Target, a ZrgA family zinc uptake protein from Bowmanella denitrificans: MNNSHWLRLALILCLSPSAYAQQHTHGQGELLIAQDGERWHLQLILPAADALGFEHEAKTSEQKKAQHHLAHKLTHNAGVVQLAGQCSLVSAEHSLQAVDNQNHPHKHHEHHEHHDDNEQHHEHRHSNIEVTYQYDCASAVTQLSLPLFESMPSLSLIKAQWLTDKGQGVANLTSSQPYIAW

Starting minibinder: DEDEEELLRIIKRIAVRMRPYWRVVERAVKLLLEAMEDEDAVLEILREAFPDNPRYRKAKRLVKELMRRR

Predicted complex (target, then binder):
């Protein structure tokens, strides 16, 4: 009577690929945590509506300022994620960095033959903001906390999943309990 | 068992999202094999996780090497 083997097989066969590109729930983000020795990898996935207040391409000066401020905050890290382990940030990459390189010296663009996309109210790419951090931690990491909840009041939940030297697990992080302890 | 399902989901997601970091992927594959003890089932998960052929082949070689020790 070994039902556990069949449950394992059924579980595996029922796991659809997570190939969906951009499924997200408003108010809900994700955090992936992977440890490789002293190197910690974090990937944070936030709905744009909760992180910026809008999901479309920034158009007004206020929206562009909000996007710039968020990009700055994500790059500086400390108002986003904190690790207790004598950690040094090795890299910070996020999806907002690409939008700041919109200067284009017009050399010979006298004709924009395709203005037809001028109704570019396709500005929204109902998208997540993705952030990837890497750290080197000199000590065991005993806690991760998310100060970002303080600046994103519409964000109600971040589902964390981790694989560390202490094993693997999940946690639901909220503004009232914005940490994982290990 | 739902705890096993959760573990497999975590491992698969980390393998996909952390795929540039091969040592993380390698550890995830080892844990997956320990949980399932079924080479073909693991390979099916990895085919879905790594749709590009070079990464899938690397992961498949790792699975084959780990299974030889058993």

All structures and effects described here come from computation, and none from experiment.

## Mutant 1

I10F/Y21M edits the binder's Ile10, which lies in helix 1 against target Gln161, Gly169 and Val170, and its loop residue Tyr21, which contacts target His41 and hydrogen-bonds to Gln134. The predicted classification is strongly affinity-reducing, and the starting design remains the current lead. No reliable binding pose emerges. Phenylalanine may crowd the target's strands, while methionine cannot supply tyrosine's ring or hydroxyl; either could be responsible.

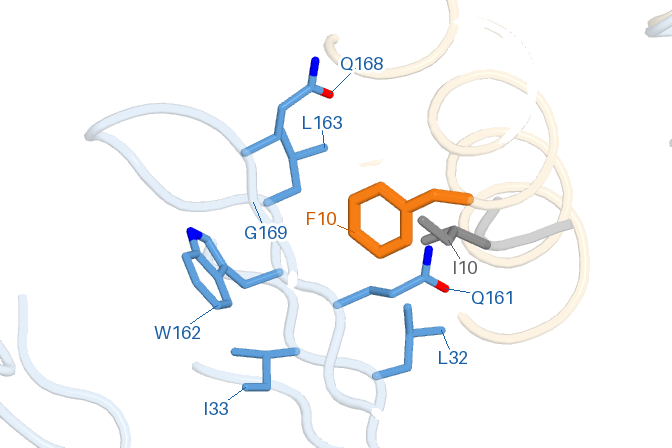
I10F near target Gln161, Trp162 and Gly169, with the old side chain gray, the new one orange and target residues blue. These views use one predicted model apiece and draw its polar contacts as dashes; the text counts only contacts that most of the models share.

## Mutant 2

F50I replaces a binder loop residue that makes no consistent contact with the target. Incorporating it is predicted to reduce affinity sharply, so Phe50 stays. The mutant cannot be placed on the target with confidence. Interface contacts do not explain this, though the aromatic ring may support the binder's own fold.

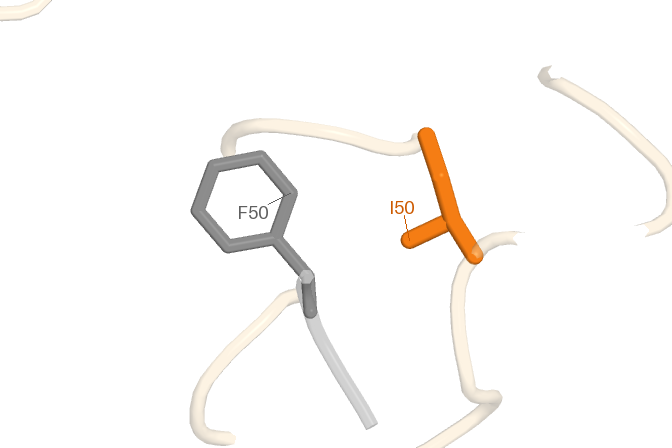
F50I, overlaid on the earlier pose, with no target residue near enough to draw.

## Mutant 3

E4D/R17I makes two edits in helix 1. Glu4 has no regular target partner, whereas Arg17 lies against target Leu32, hydrogen-bonds to Gln43 and forms a salt bridge with Glu130. This variant is predicted to be a much weaker binder than the current lead and is dropped. Its pose is uncertain. Isoleucine trades a flexible, charged chain for branched bulk near the backbone, and aspartate favors helices less than glutamate does, so both edits are suspects.

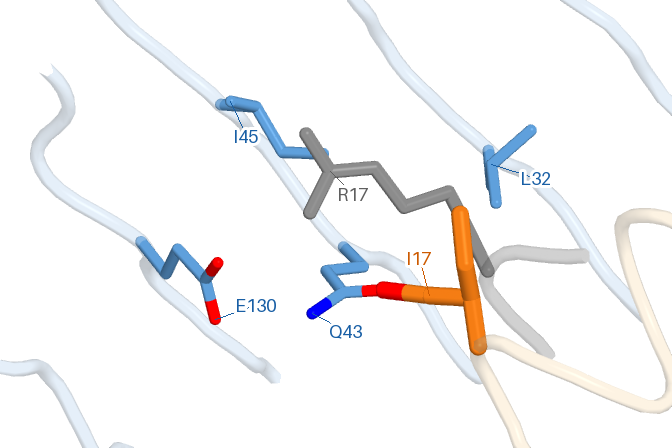
R17I beside target Leu32, Gln43 and Glu130.

## Mutant 4

R17A/R23K removes the same arginine from target Leu32, Gln43 and Glu130, and also edits helix 2, where Arg23 forms a salt bridge with target Asp36. Judged against the current lead, its modelled hold on the target is firmer, and both edits are carried forward.

Ala17 touches only Leu32, and Lys23 still meets Asp36 but without the salt bridge. Elsewhere, the binder's Met18 gains target Ile33, while its Glu6 loses Val170. Arg17's polar contacts are therefore dispensable. Small, helix-favoring alanine may let helix 1 settle against the strands, although its effect cannot be separated from lysine's.

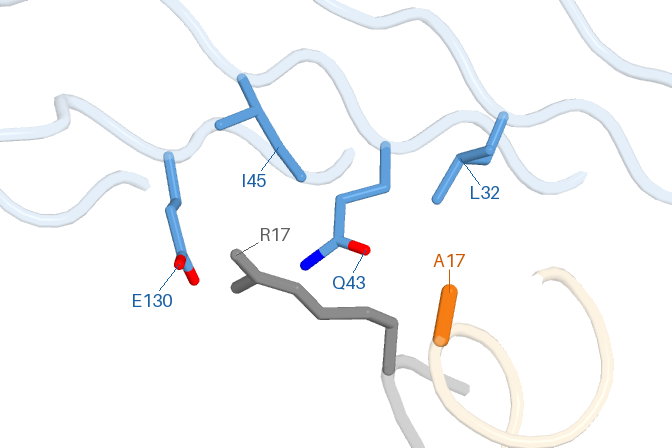
R17A beside target Leu32, Gln43, Ile45 and Glu130.

## Mutant 5

E5D/A17L alters helix 1 at Glu5, which has no lasting target contact, and at Ala17, which rests on target Leu32. It is classified as strongly affinity-reducing in the prediction and is set aside. No dependable pose is found. Since flexible arginine fits at position 17, size alone is an unlikely cause; branched hydrophobic chains may fit poorly. However, both the leucine and isoleucine mutants also introduce an aspartate into the helix.

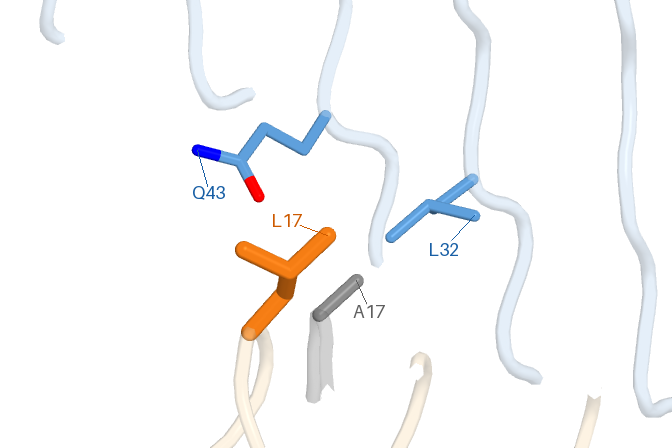
A17L next to target Leu32 and Gln43.

## Mutant 6

L8V shortens a helix 1 residue that does not steadily touch the target. Incorporating it is expected to boost affinity, and this mutant becomes the current lead. Val8 makes no steady contact either, so the interface offers no explanation. A change in the binder's internal packing is one possibility.

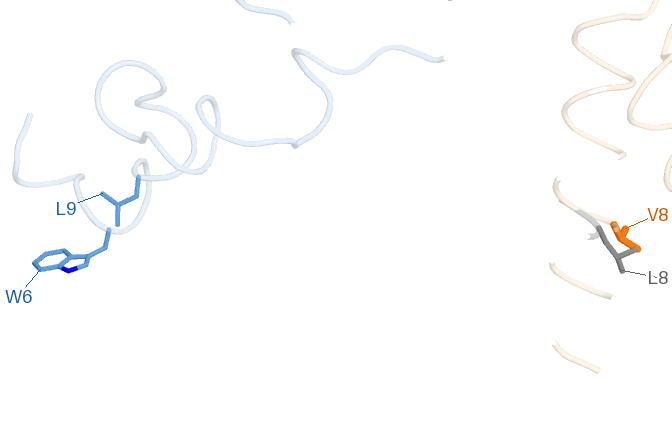
L8V with target Trp6 and Leu9.

## Mutant 7

I14T/K23M edits Ile14, which sits in helix 1 against target Leu32, Trp162 and Leu163, and Lys23, the helix 2 neighbor of target Asp36. The variant is computed to be a far weaker binder than the current lead, and neither edit is kept. It has no convincing pose. Threonine would bring a hydroxyl to a hydrophobic patch, and methionine would remove the positive charge beside an aspartate. Either is a plausible cost.

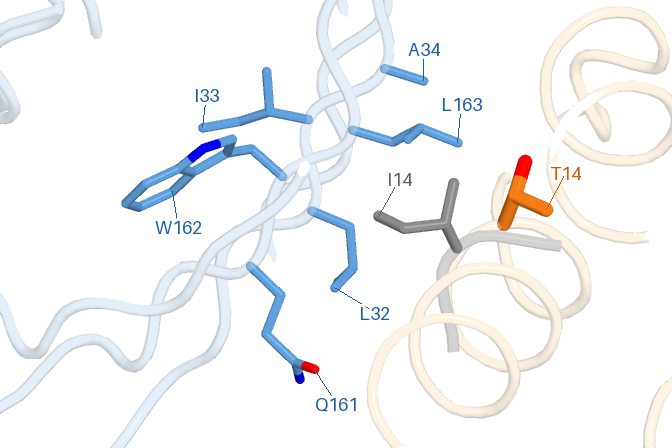
I14T, overlaid on the earlier pose, near target Leu32, Trp162 and Leu163.

## Mutant 8

I14L/R27W pairs another edit of Ile14, on that same patch, with one in helix 2. There Arg27 lies along target Leu163, hydrogen-bonds to the Thr164 backbone and forms a salt bridge with Asp165. Against the current lead, the predicted hold is much looser, so the pair is discarded. The binder's placement becomes unreliable. Tryptophan cannot pair with Asp165 as arginine does, which seems the greater disruption, though leucine's different branching could also matter.

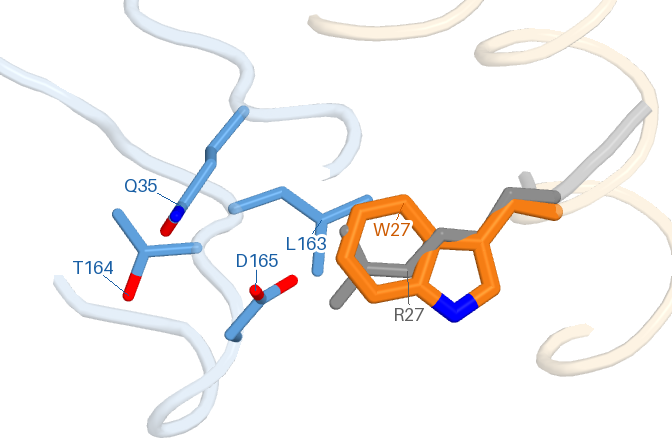
R27W, overlaid on the earlier pose, near target Leu163, Thr164 and Asp165.

## Mutant 9

M18S/R27K edits Met18 in helix 1, which spreads across target Leu32, Ile33, Ala34, His41 and Leu42, along with Arg27, the partner of target Leu163, Thr164 and Asp165. The computed classification is strongly affinity-reducing, and the current lead stands.

The binder adopts a different pose, in which Ser18 only grazes target Glu130. Lys27 keeps Leu163 and the Asp165 salt bridge, adds Ala34, and hydrogen-bonds to the backbone of Gln35 instead of Thr164. Because lysine preserves much of arginine's role, losing methionine's broad nonpolar contact is the likelier cause, though it is not tested alone.

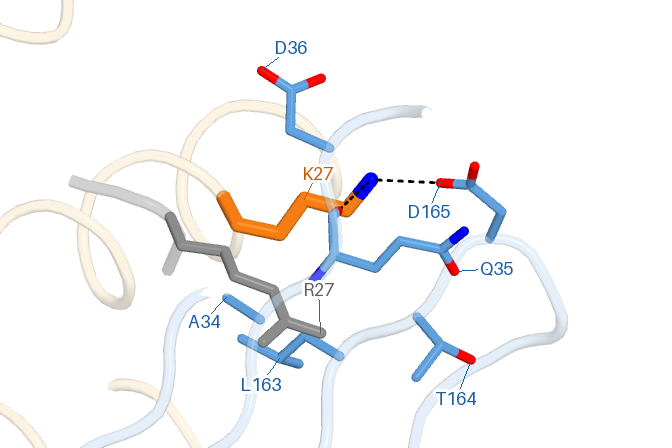
R27K near target Gln35, Leu163 and Asp165, with the old binder overlaid on the new pose.

## Mutant 10

E2L/I10V changes Glu2, a loop residue without a steady target partner, and Ile10, which in the current lead touches target Gln168 and Gly169. Incorporating the pair is predicted to boost affinity, and both edits join the current lead.

Leu2 now rests on target Gly169, and Val10 on Gln161. Glycine leaves the strand's backbone exposed, which may suit a nonpolar neighbor, while the smaller valine may seat helix 1 more comfortably. The gain could come from either edit.

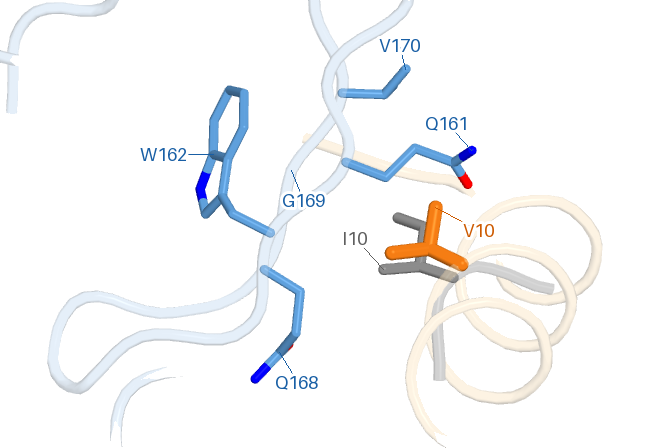
I10V near target Gln161, Gln168 and Gly169.

## Mutant 11

V24T edits the helix 2 residue that sits on target Ala34. This variant is predicted to be a much weaker binder than the current lead, so valine is retained. Thr24 only brushes target Ala34, Asp36 and His41. Threonine has nearly valine's shape but swaps a methyl for a hydroxyl, so this single edit suggests that the spot over Ala34 needs a nonpolar group.

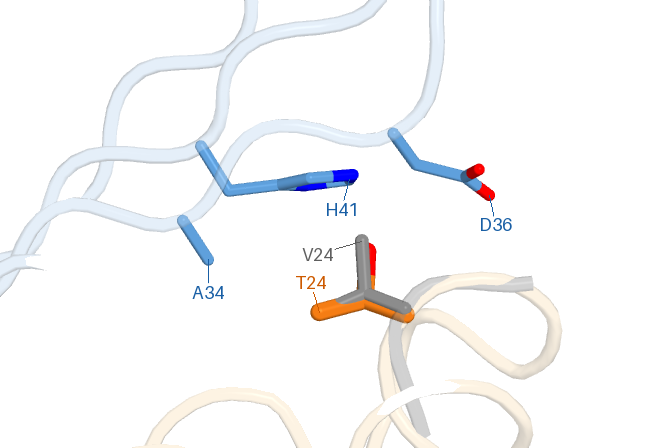
V24T near target Ala34, Asp36 and His41, with the old binder overlaid on the new pose.

## Mutant 12

Y21D/V24Y replaces both the loop tyrosine that engages target His41 and Gln134 and the valine on target Ala34. Its computed hold is far looser than the current lead's, and the mutant goes no further. No trustworthy pose results. Aspartate gives up the ring and probably cannot reach Gln134, while tyrosine may be too large for the space over Ala34.

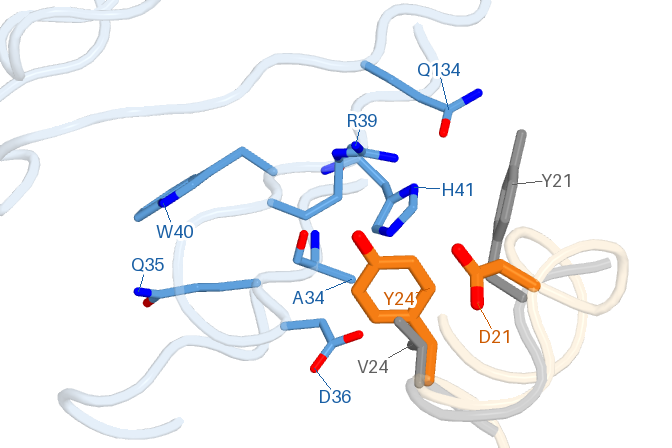
Y21D/V24Y, overlaid on the earlier pose, near target Ala34, His41 and Gln134.

## Mutant 13

I14A/L31F edits Ile14, now against target Trp162 and Leu163, and Leu31 in helix 2, which touches target Leu163 and Gln168. The prediction classes it as strongly affinity-reducing, leaving the current lead unchanged. The pose is again unresolved. Alanine may leave a gap on one side of Leu163, and phenylalanine may crowd the other. Every replacement of Ile14 fares badly, but always alongside another edit.

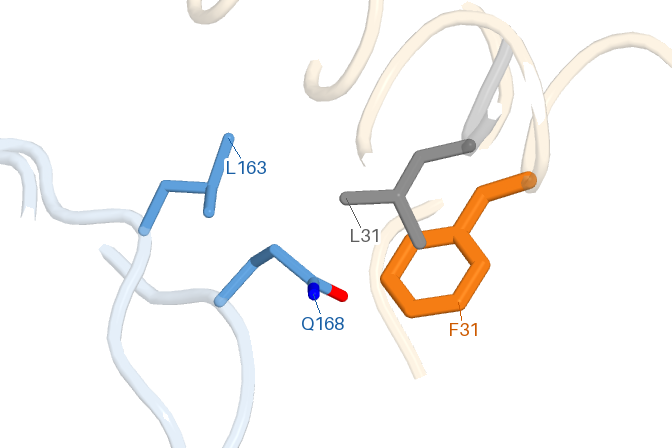
L31F, overlaid on the earlier pose, beside target Leu163 and Gln168.

## Mutant 14

R13N removes a helix 1 arginine that forms a salt bridge with target Glu30 and touches Leu32 and Gln161. Incorporating it is not expected to alter affinity appreciably, and the current lead keeps Arg13. Asn13 contacts and hydrogen-bonds to Gln161; the binder's Ala17 gains target Gln43, while its Leu2 loses Gly169. These exchanges may balance out, or the salt bridge may simply contribute little.

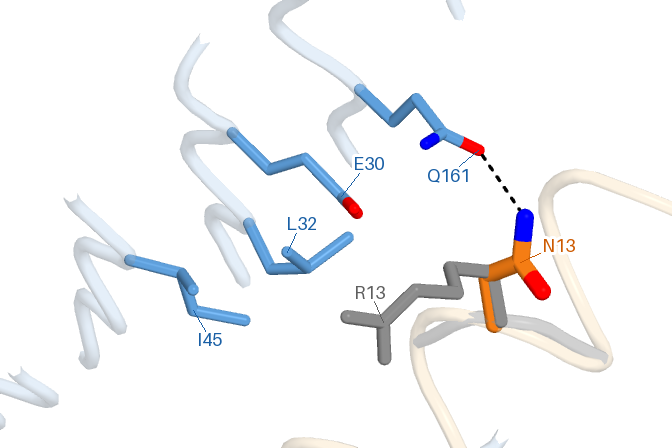
R13N near target Glu30, Leu32 and Gln161.

## Mutant 15

V10L/V24S changes the binder's valines on target Gln161 and Ala34. The variant is modelled as a far weaker binder than the current lead and is not adopted. The pose shifts: Leu10 still meets Gln161, but Ser24 has no stable contact. The binder's Tyr21 gains target Thr132, while its Ala17 and Met18 lose Leu32 and its Leu2 loses Gly169. The resemblance to V24T points to the polar serine, although leucine may also displace helix 1.

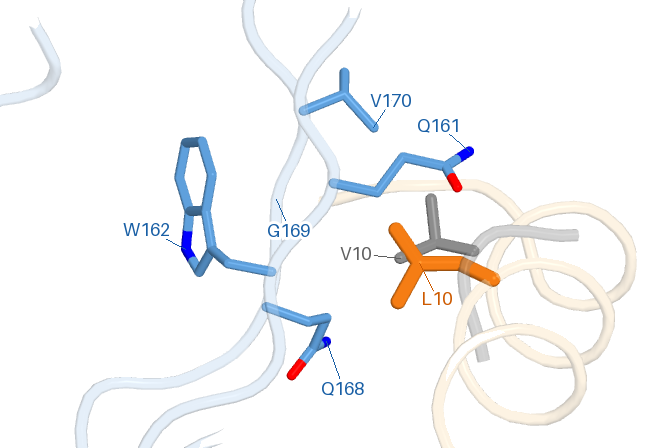
V10L near target Gln161, Trp162 and Gly169.

## The resulting design

The best design overall is mutant 10, which carries E2L/L8V/I10V/R17A/R23K. Its modelled interface is confident, and it is predicted to bind far better than the start.

Final sequence: DLDEEELVRVIKRIAVAMRPYWKVVERAVKLLLEAMEDEDAVLEILREAFPDNPRYRKAKRLVKELMRRR

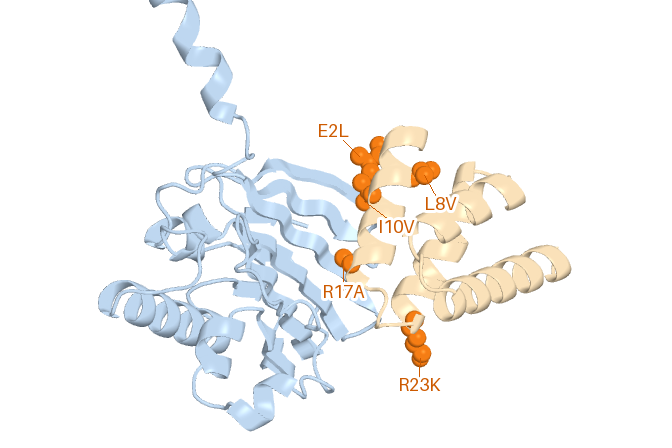
The whole final complex, with the target pale blue, the binder pale orange and side chains that differ from the start as orange spheres.

## What this target wants

The predictions favor closely fitted nonpolar side chains across the target's strands: binder Ile14 and Leu31 on Leu163, Met18 over Leu32, Ala34 and His41, and Val24 on Ala34. The evidence is clearest at position 24, where even threonine is costly. They also favor compact residues at binder positions 10 and 17, with nonpolar Leu2 and Leu7 covering target Gly169 and Gln168, though the retained edits at 2, 10 and 17 are tested only in pairs.

Among polar contacts, the favored design keeps aromatic Tyr21 for target His41 and Gln134, and positively charged Arg27 for Asp165 and the nearby backbone. Lysine serves beside target Asp36, and the salt bridges to Glu30, Asp36 and Glu130 all appear optional.

The predictions argue against polar residues at binder positions 14, 18 and 24 and, more tentatively, against new aromatics at 10, 24, 27 or 31 and branched chains at 17. They also favor keeping Val8 and Phe50, both of which matter without steadily touching the target.